The target is the flagellar secretion chaperone FliS from Myxococcota.

Target sequence: MTSPLISVTAAASKYRGVQLQTSSPAQLVVMLYDGILRFVTEAHAAIETDDRARMGDRVGRALAIVDELTATLDPKYAPELAENMTALYGFCKRRLYEANLHRDPQALADVKTAIVPLRDAFASISGK

Starting nanobody, numbered sequentially along the chain: EVQLVESGGGLVQAGGSLRLSCVASGITLKNPMMAWYRQPPGNERDWVATILIKMALYADSVKGRFTVSRDNAKNTLYLQMNSLEPEDTATYYCWDSETAIWGQGTLVTVSS

In silico complex, binder last:
Amino acid sequence: MTSPLISVTAAASKYRGVQLQTSSPAQLVVMLYDGILRFVTEAHAAIETDDRARMGDRVGRALAIVDELTATLDPKYAPELAENMTALYGFCKRRLYEANLHRDPQALADVKTAIVPLRDAFASISGK
Amino acid sequence: EVQLVESGGGLVQAGGSLRLSCVASGITLKNPMMAWYRQPPGNERDWVATILIKMALYADSVKGRFTVSRDNAKNTLYLQMNSLEPEDTATYYCWDSETAIWGQGTLVTVSS
């Protein structure tokens, strides 16, 4: 078994050889956001093909990434950022849970709408 | 019912400015995040700007030209657009994380 966290780390490590020069914290965060977006897209596809097991697996992987992002916030260094991100990640988790419970593709789309701006902003500061 | 209504779009010459508004109606919003997206004719919806509690984020294509702001007392999100270019032609939408709804959009056309 590859745990959800190890699976995300293993996916990131598949780019390790290419990303040896991209070890900044912002680049790591971008990779995590890209993982969420990928798993959400795959969960949506699984809804369309009535594959409940795959949908639940992909939602669970996205949730694991959101949990990791939440756990790495340090409110002592940036309390306003931590407050914003905790609330936003909470929104994402609620929508992911709703998608899993009700097979709701709109809940998956809501996660994308919330995450894309963050992904793009972190990508901008990490890639110049 | 809760609705987001964008306004302020129109036709403007390149180099000009517009100020867009997005007014929330129905309830007082308690939102950690609001955003502007735009959909150019025949294209997908693209992110433009996001406002958080104490931070604003911008897509690279609009940095330095656009400013997002909000007035929580008025339930209103603003987008000040300066130095407009023909590539900014699009329907502009606002989005709110509390309700996860989109506005109806306001058309901005920038002529060369």

Every structure here, and every gain or loss in binding, is a computational estimate rather than a measurement.

What does Pro32Ile/Thr50Ser/Ile53Leu/Leu57Lys do to the starting nanobody?

Result: This step is predicted to be severely damaging. In the starting binder, Pro32 rests on target Ala87, Ile53 on target Glu83 and Asn84, and Leu57 on target Ala121, while Thr50 grazes target Pro117. Lysine may suit the nonpolar Ala121 patch poorly, but the variant cannot be placed reliably, so its contacts are unknown. The starting design remains the current lead.

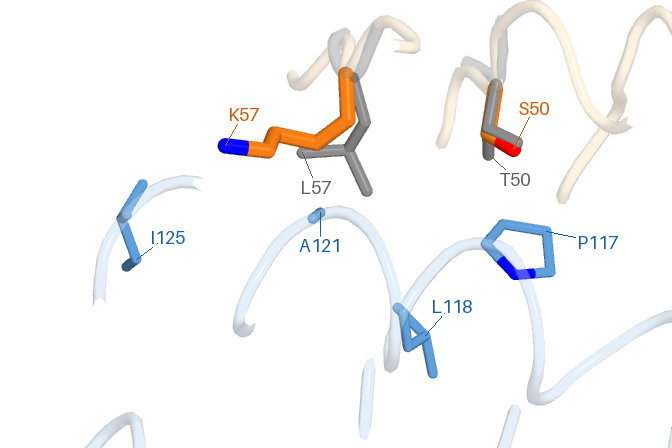
Leu57Lys and Thr50Ser near target Pro117, Leu118 and Ala121, with old side chains gray, new ones orange and target residues blue. In every panel, a dashed line is a polar contact in that particular model; the text counts only contacts that most of the models share.

How does Ile53Thr/Ser97Val/Ala100Pro fare?

Result: It is computed to be highly unfavorable, and no dependable binding mode emerges. In the current lead, the backbone of binder Ile53 hydrogen-bonds to target Asn84, Ser97 skims target Phe91, and Ala100 lies against target Asp110. Proline restricts the backbone and could distort CDR3, though its effect cannot be separated from the others.

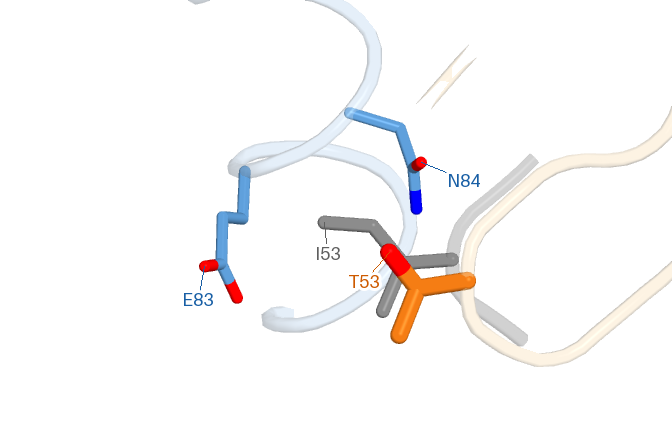
Ile53Thr beside target Glu83 and Asn84.

What follows from Met33Phe/Leu57Arg/Ser97Asp/Ala100Tyr?

Result: These substitutions are predicted to impair binding greatly, leaving the new contacts uncertain. Binder Met33 normally fits among target Leu88, Ala114 and Pro117, where a rigid ring may not fit as a flexible chain does. The step would also bring charges toward nonpolar target Ala121 and Phe91.

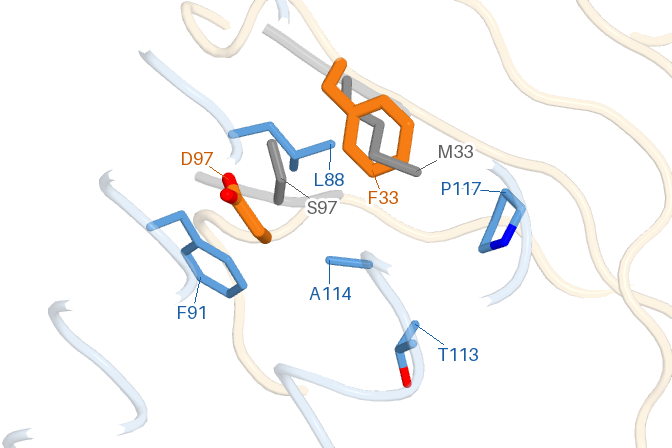
Met33Phe and Ser97Asp with target Leu88, Phe91, Ala114 and Pro117.

What if the current lead receives Pro32Phe/Thr50Glu/Leu57Pro?

Result: The combination is predicted to destabilize the complex markedly. The original residues meet target Ala87, Pro117 and Ala121, respectively, Thr50 only lightly. With no trustworthy structure for the variant, one can only infer that glutamate is costly to bury or that proline disturbs the binder strand facing this helix.

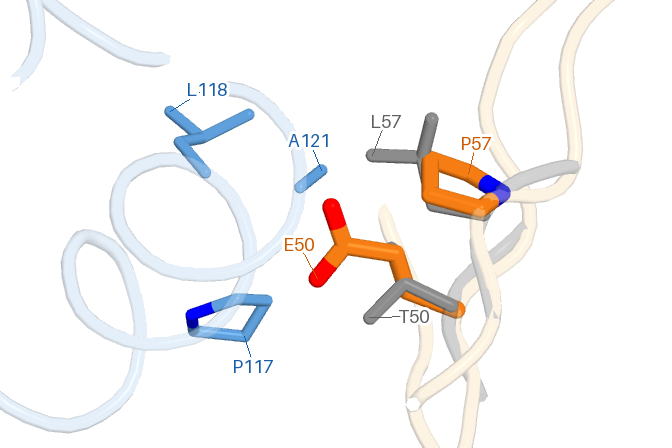
Leu57Pro and Thr50Glu opposite target Pro117, Leu118 and Ala121.

How does Leu52Phe/Ile53Thr/Leu57Asp compare?

Result: It is predicted to diminish binding sharply. Binder Leu52 and Ile53 both lean on target Asn84 in the current lead, but where their replacements sit is unresolved. Aspartate at binder position 57 is short and charged, and probably cannot reproduce leucine's nonpolar contact with target Ala121.

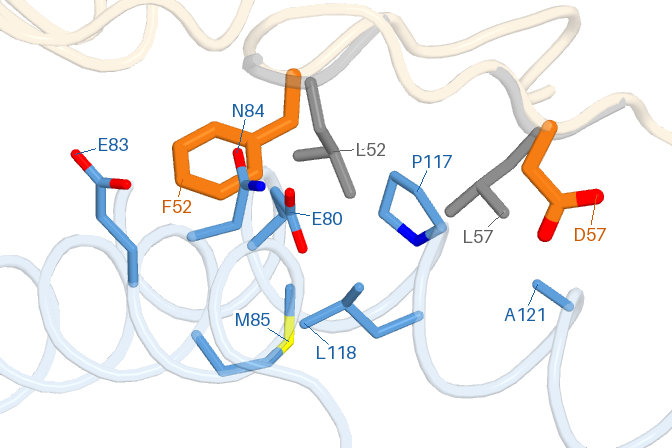
Leu52Phe and Leu57Asp with target residues including Asn84, Met85 and Ala121.

What happens with Leu52Phe/Ile53Leu/Lys54Thr, all in CDR2?

Result: This step is computed to be strongly unfavorable. The binder shifts, with Phe52 reaching target Met85 and Leu88 as well as Asn84, and Leu53 trading target Glu83 for Leu81. The backbone hydrogen bond to target Asn84 disappears, and Thr54 lacks lysine's contact with target Glu80.

Elsewhere, binder Pro32 leaves target Ala87 and binder Trp47 leaves target Asp120. Binder Met33 moves from target Pro117 to Leu118, while binder Thr50 settles on that proline. The new contacts apparently fail to repay the disturbance.

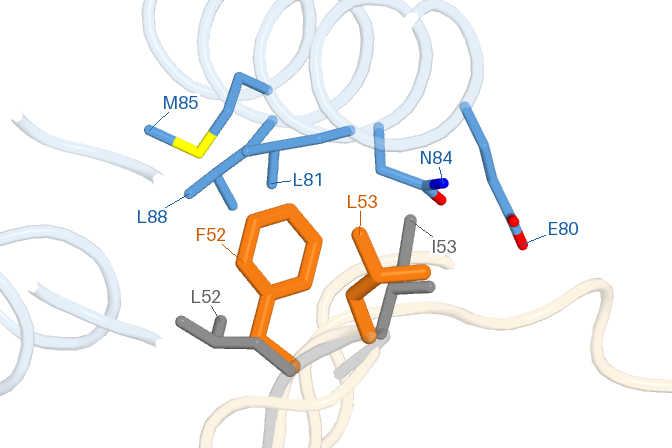
Leu52Phe and Ile53Leu among target Leu81, Asn84, Met85 and Leu88.

What is the effect of Pro32Gly/Met33Pro/Trp95Tyr/Ala100Val?

Result: The set is predicted to be very damaging, and its position on the target is unclear. In the current lead, binder Trp95 spans target Phe91, Thr113 and Ala114, and binder Met33 also touches Ala114. Shrinking both side chains plausibly leaves the center of the interface underfilled.

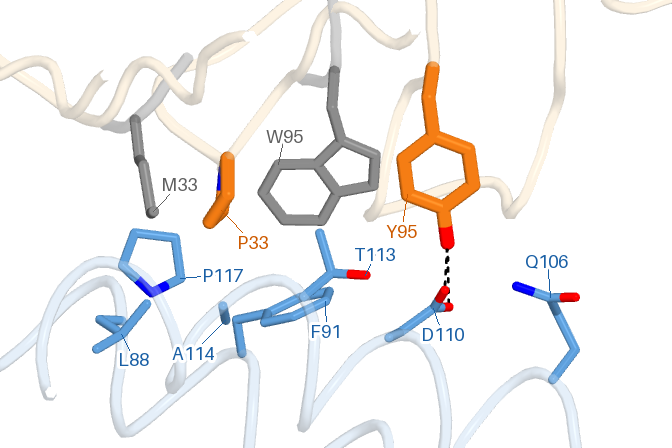
Met33Pro and Trp95Tyr with target Leu88, Phe91, Thr113, Ala114 and Pro117.

Where does Leu52Tyr/Ile53Glu/Trp95Asn/Ala100Asp take the design?

Result: It is predicted to impair binding severely, so the starting design is still the current lead. No reliable complex is obtained. Binder Ile53 and Ala100 touch target Glu83 and Asp110, respectively, so acidic replacements may be repelled, and asparagine offers little of the broad surface of binder Trp95.

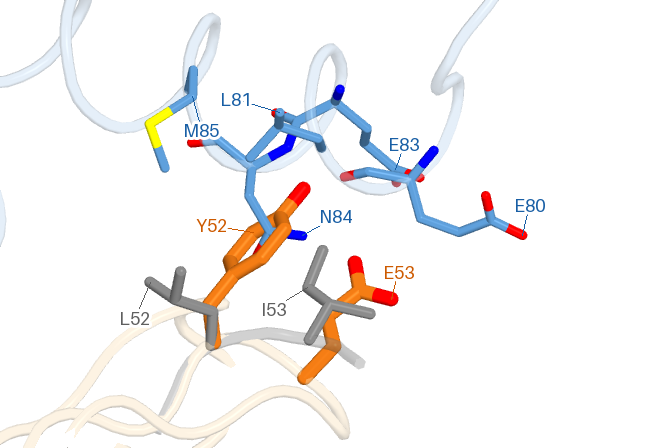
Leu52Tyr and Ile53Glu near target Glu80, Glu83 and Asn84.

What comes of Pro32Leu/Ile53Gly/Ala56Leu?

Result: This step is predicted to improve binding, and the variant becomes the current lead. Binder Leu32 keeps the contact with target Ala87 and extends to Asn84, which Gly53 now only brushes. Binder Thr50 closes onto target Pro117, while Leu56 makes no lasting contact. Leucine at 32 may take over some of the packing that Ile53 supplied, but no substitution can be credited alone.

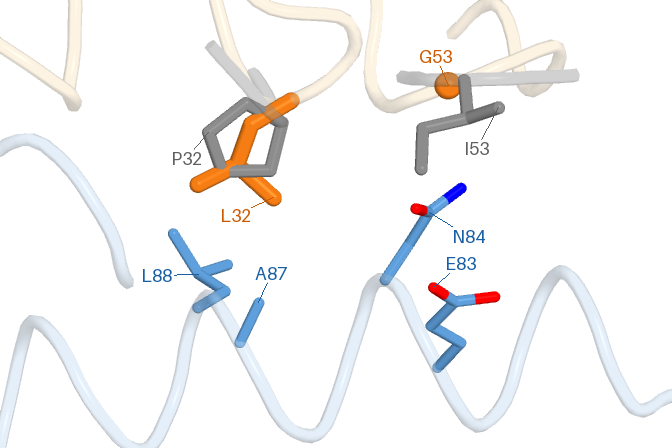
Pro32Leu and Ile53Gly beside target Glu83, Asn84, Ala87 and Leu88.

How does this lead respond to Asn31Ser/Gly53Leu/Leu57Tyr?

Result: The change is computed to be highly unfavorable and is not kept. Binder Asn31 and Gly53 make only glancing contact around target Asn84, and Leu57 covers target Ala121. Extra bulk at binder position 53 or 57 could disturb the fit, but the variant's placement is too uncertain to tell.

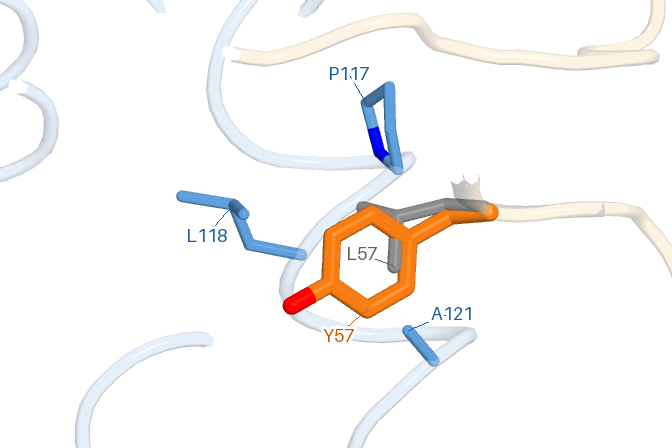
Leu57Tyr facing target Pro117, Leu118 and Ala121.

What about Lys54Asn/Met55Leu/Ser97Thr?

Result: Together these are predicted to stabilize the complex, and all are carried forward. Binder position 54 gives up the salt bridge it makes with target Glu80 in the preceding lead. Asn54 instead lies along target Ser3, Pro4 and Leu5, hydrogen-bonding to the Pro4 backbone and pairing backbone to backbone with target Ile6. Binder residue 55 moves from target Leu81 to Ile6.

In CDR3, Thr97 sits against target Phe91, which serine merely grazed, and Trp95 gains contact with target Asp110. Either threonine's added methyl group or the rearranged CDR2 could explain the gain.

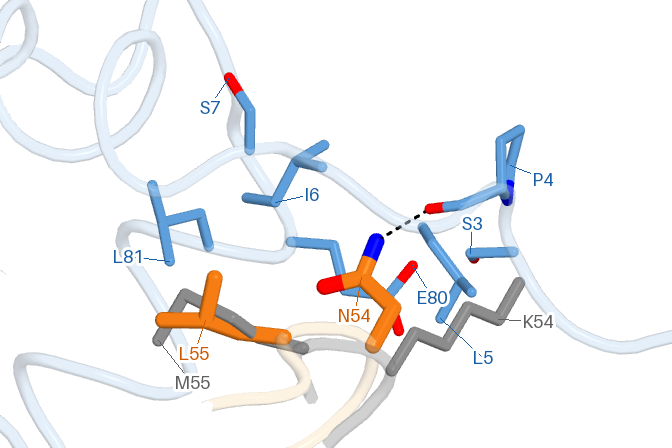
Lys54Asn and Met55Leu with target Ser3 through Ser7, Glu80 and Leu81.

What does Lys30Ser/Thr97Ile/Glu98Asp/Thr99Ser bring?

Result: It is predicted to be advantageous and becomes the current lead. Binder Ile97 stays on target Phe91, and positions 30, 98 and 99 have no consistent target contact before or after. Binder Trp47 gains target Val116, while Leu52 loses a contact with target Leu88, and Asn54 loses its hydrogen bond to target Pro4 and its contact with target Leu5. A fully nonpolar isoleucine may suit the aromatic ring better than threonine, although the contacts do not settle the cause.

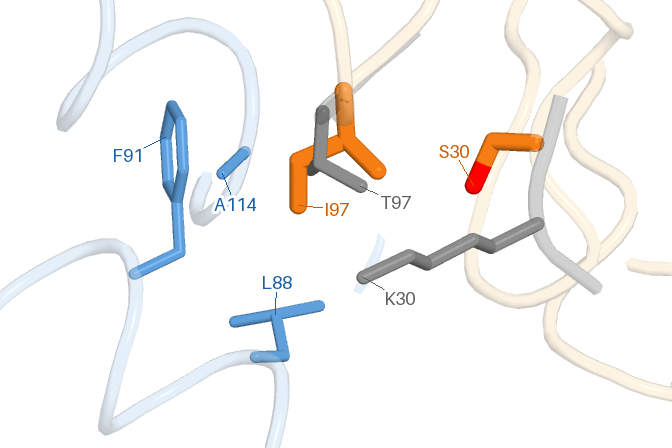
Thr97Ile and Lys30Ser, shown with target Leu88, Phe91 and Ala114.

How does Gly53Leu/Leu57Ser/Ile97Met turn out?

Result: This step is predicted to diminish binding greatly, with no clear bound arrangement, and the current lead stands. Serine is probably too small and polar to replace binder Leu57 on target Ala121. Methionine is more flexible than the isoleucine against target Phe91, and leucine adds bulk near target Asn84.

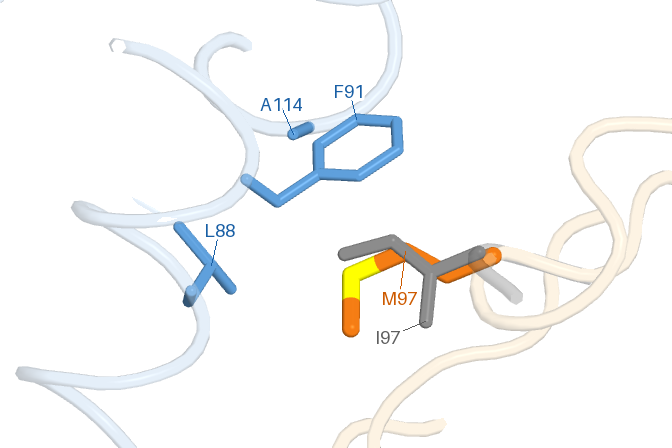
Ile97Met near target Leu88, Phe91 and Ala114.

What difference does Leu32Met/Ile97Val/Ala100Gly make?

Result: It is computed to be unfavorable, though less so than the preceding step, and is dropped. Binder Met32 keeps target Ala87 but exchanges Asn84 for Leu88. Val97 still touches target Phe91, but binder Trp95 and residue 100, both on that ring in the current lead, come off it. Trp95 picks up target Asp110, Gly100 only skims target Gln106 and Asp110, and binder Trp47 loses target Val116. Thinner coverage of Phe91 is a plausible cause.

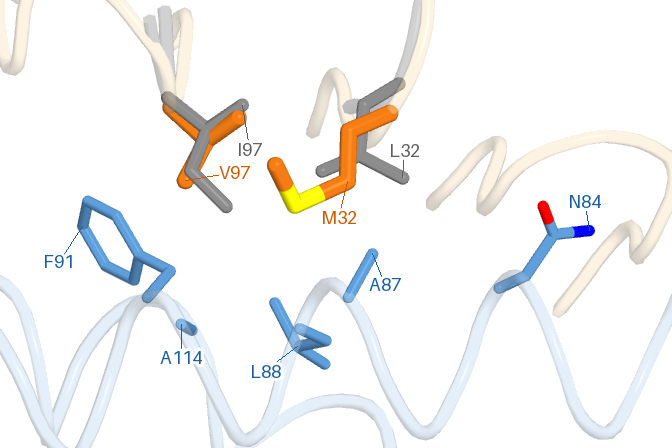
Leu32Met and Ile97Val with target Asn84, Ala87, Leu88 and Phe91.

And Leu32Arg/Leu57Asn/Ile97Leu?

Result: These substitutions are predicted to destabilize the complex severely and are set aside. The variant has no dependable placement. Binder Leu32 and Leu57 cover target Ala87 and Ala121 in the current lead, and those methyl side chains presumably offer little to a charged or polar partner.

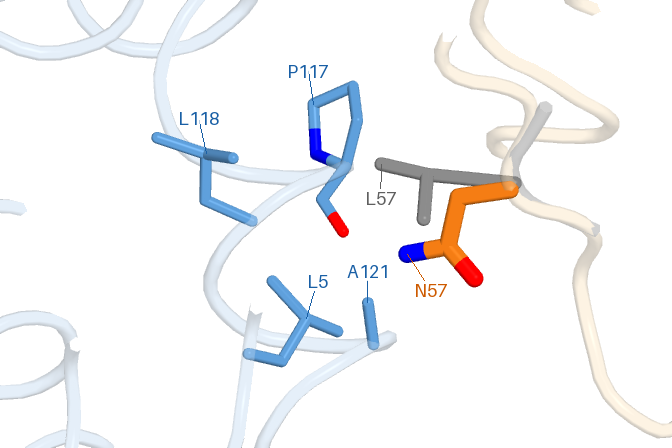
Leu57Asn near target Leu5, Pro117, Leu118 and Ala121.

What happens when Leu32Tyr/Met33Gly/Leu57Trp is introduced?

Result: It is predicted to be heavily damaging, leaving the current lead in place. The new contacts cannot be established. Glycine removes the binder side chain lying between target Leu88, Ala114 and Pro117, probably leaving a cavity, while the large rings may crowd target Ala87 and Ala121.

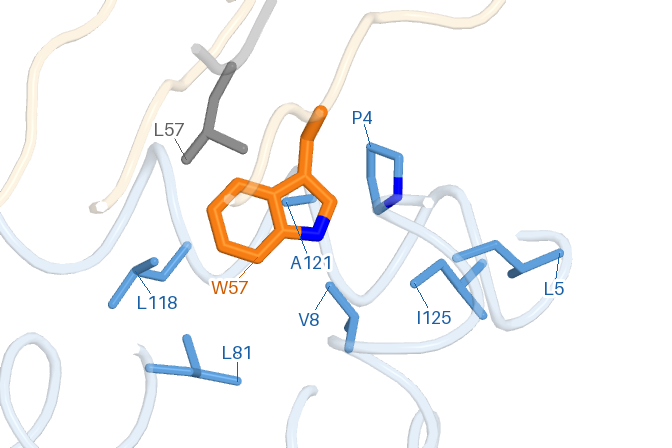
Leu57Trp with target residues including Leu5, Leu81, Leu118 and Ala121.

How does Thr50Ile/Leu57Glu/Ile97Leu/Ala100Gly perform?

Result: The step is computed to be strongly unfavorable and is not adopted. Binder Ile50, Glu57 and Leu97 retain target Pro117, Ala121 and Phe91, respectively, and both Leu97 and binder Leu52 gain target Leu88. Gly100 leaves Phe91 and just brushes target Arg95. Binder Trp47 gains a hydrogen bond to target Asp120 but loses Val116, and binder Lys63 loses its hydrogen bond to target Ser124. A retained contact need not be a favorable one: holding glutamate against a nonpolar patch may be costly.

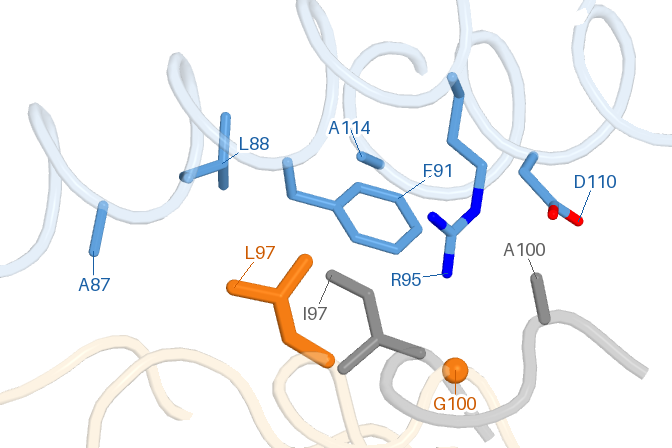
Ile97Leu and Ala100Gly around target Leu88, Phe91, Arg95 and Asp110.

The best design overall carries Lys30Ser/Pro32Leu/Ile53Gly/Lys54Asn/Met55Leu/Ala56Leu/Ser97Ile/Glu98Asp/Thr99Ser. Together these substitutions are predicted to boost binding greatly over the start, and the interface is modelled with confidence.

Its sequence: EVQLVESGGGLVQAGGSLRLSCVASGITLSNLMMAWYRQPPGNERDWVATILGNLLLYADSVKGRFTVSRDNAKNTLYLQMNSLEPEDTATYYCWDIDSAIWGQGTLVTVSS

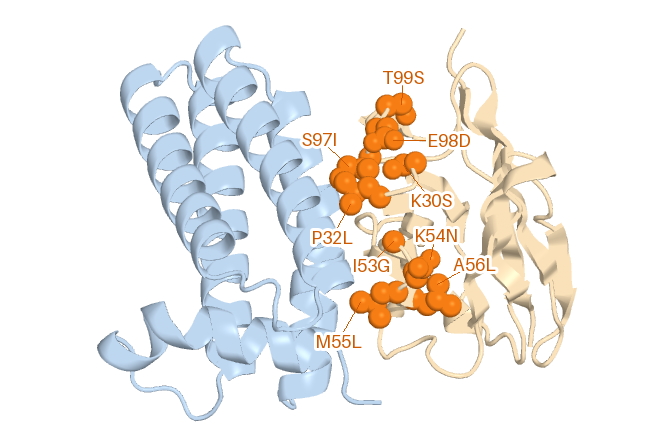
The whole final complex, with the target pale blue, the binder pale orange and the side chains that differ from the start as orange spheres.

What does this target want from a binder?

The predictions favor nonpolar coverage of the target helices bearing Leu88 and Phe91 on one side and Ala114, Pro117 and Ala121 on the other. At the center they favor the binder's flexible Met33 and broad Trp95, with Ile97 and Ala100 helping to cover target Phe91. Leucines at binder positions 32, 52, 55 and 57 cover target Leu81, Asn84, Ala87 and Ala121, and binder Thr50 meets target Pro117. Glycine at binder position 53 is present in every improved design, whereas the contacts with the target's N-terminus do not persist as part of the final interface.

The binder's framework also contributes, though it is never varied: Tyr37 and Trp102 meet target Thr113, the tyrosine hydrogen-bonding to its backbone, Trp47 lies over target Val116, Pro117 and Asp120, and Asp60 and Lys63 hydrogen-bond to target Ser124.

The predictions disfavor designs that replace binder Met33, Trp95 or Leu57, put aromatic rings at 32 or 52, reduce Ala100 to glycine, or bring charge onto the nonpolar patches. Because every step combines several substitutions, each of these preferences is an inference.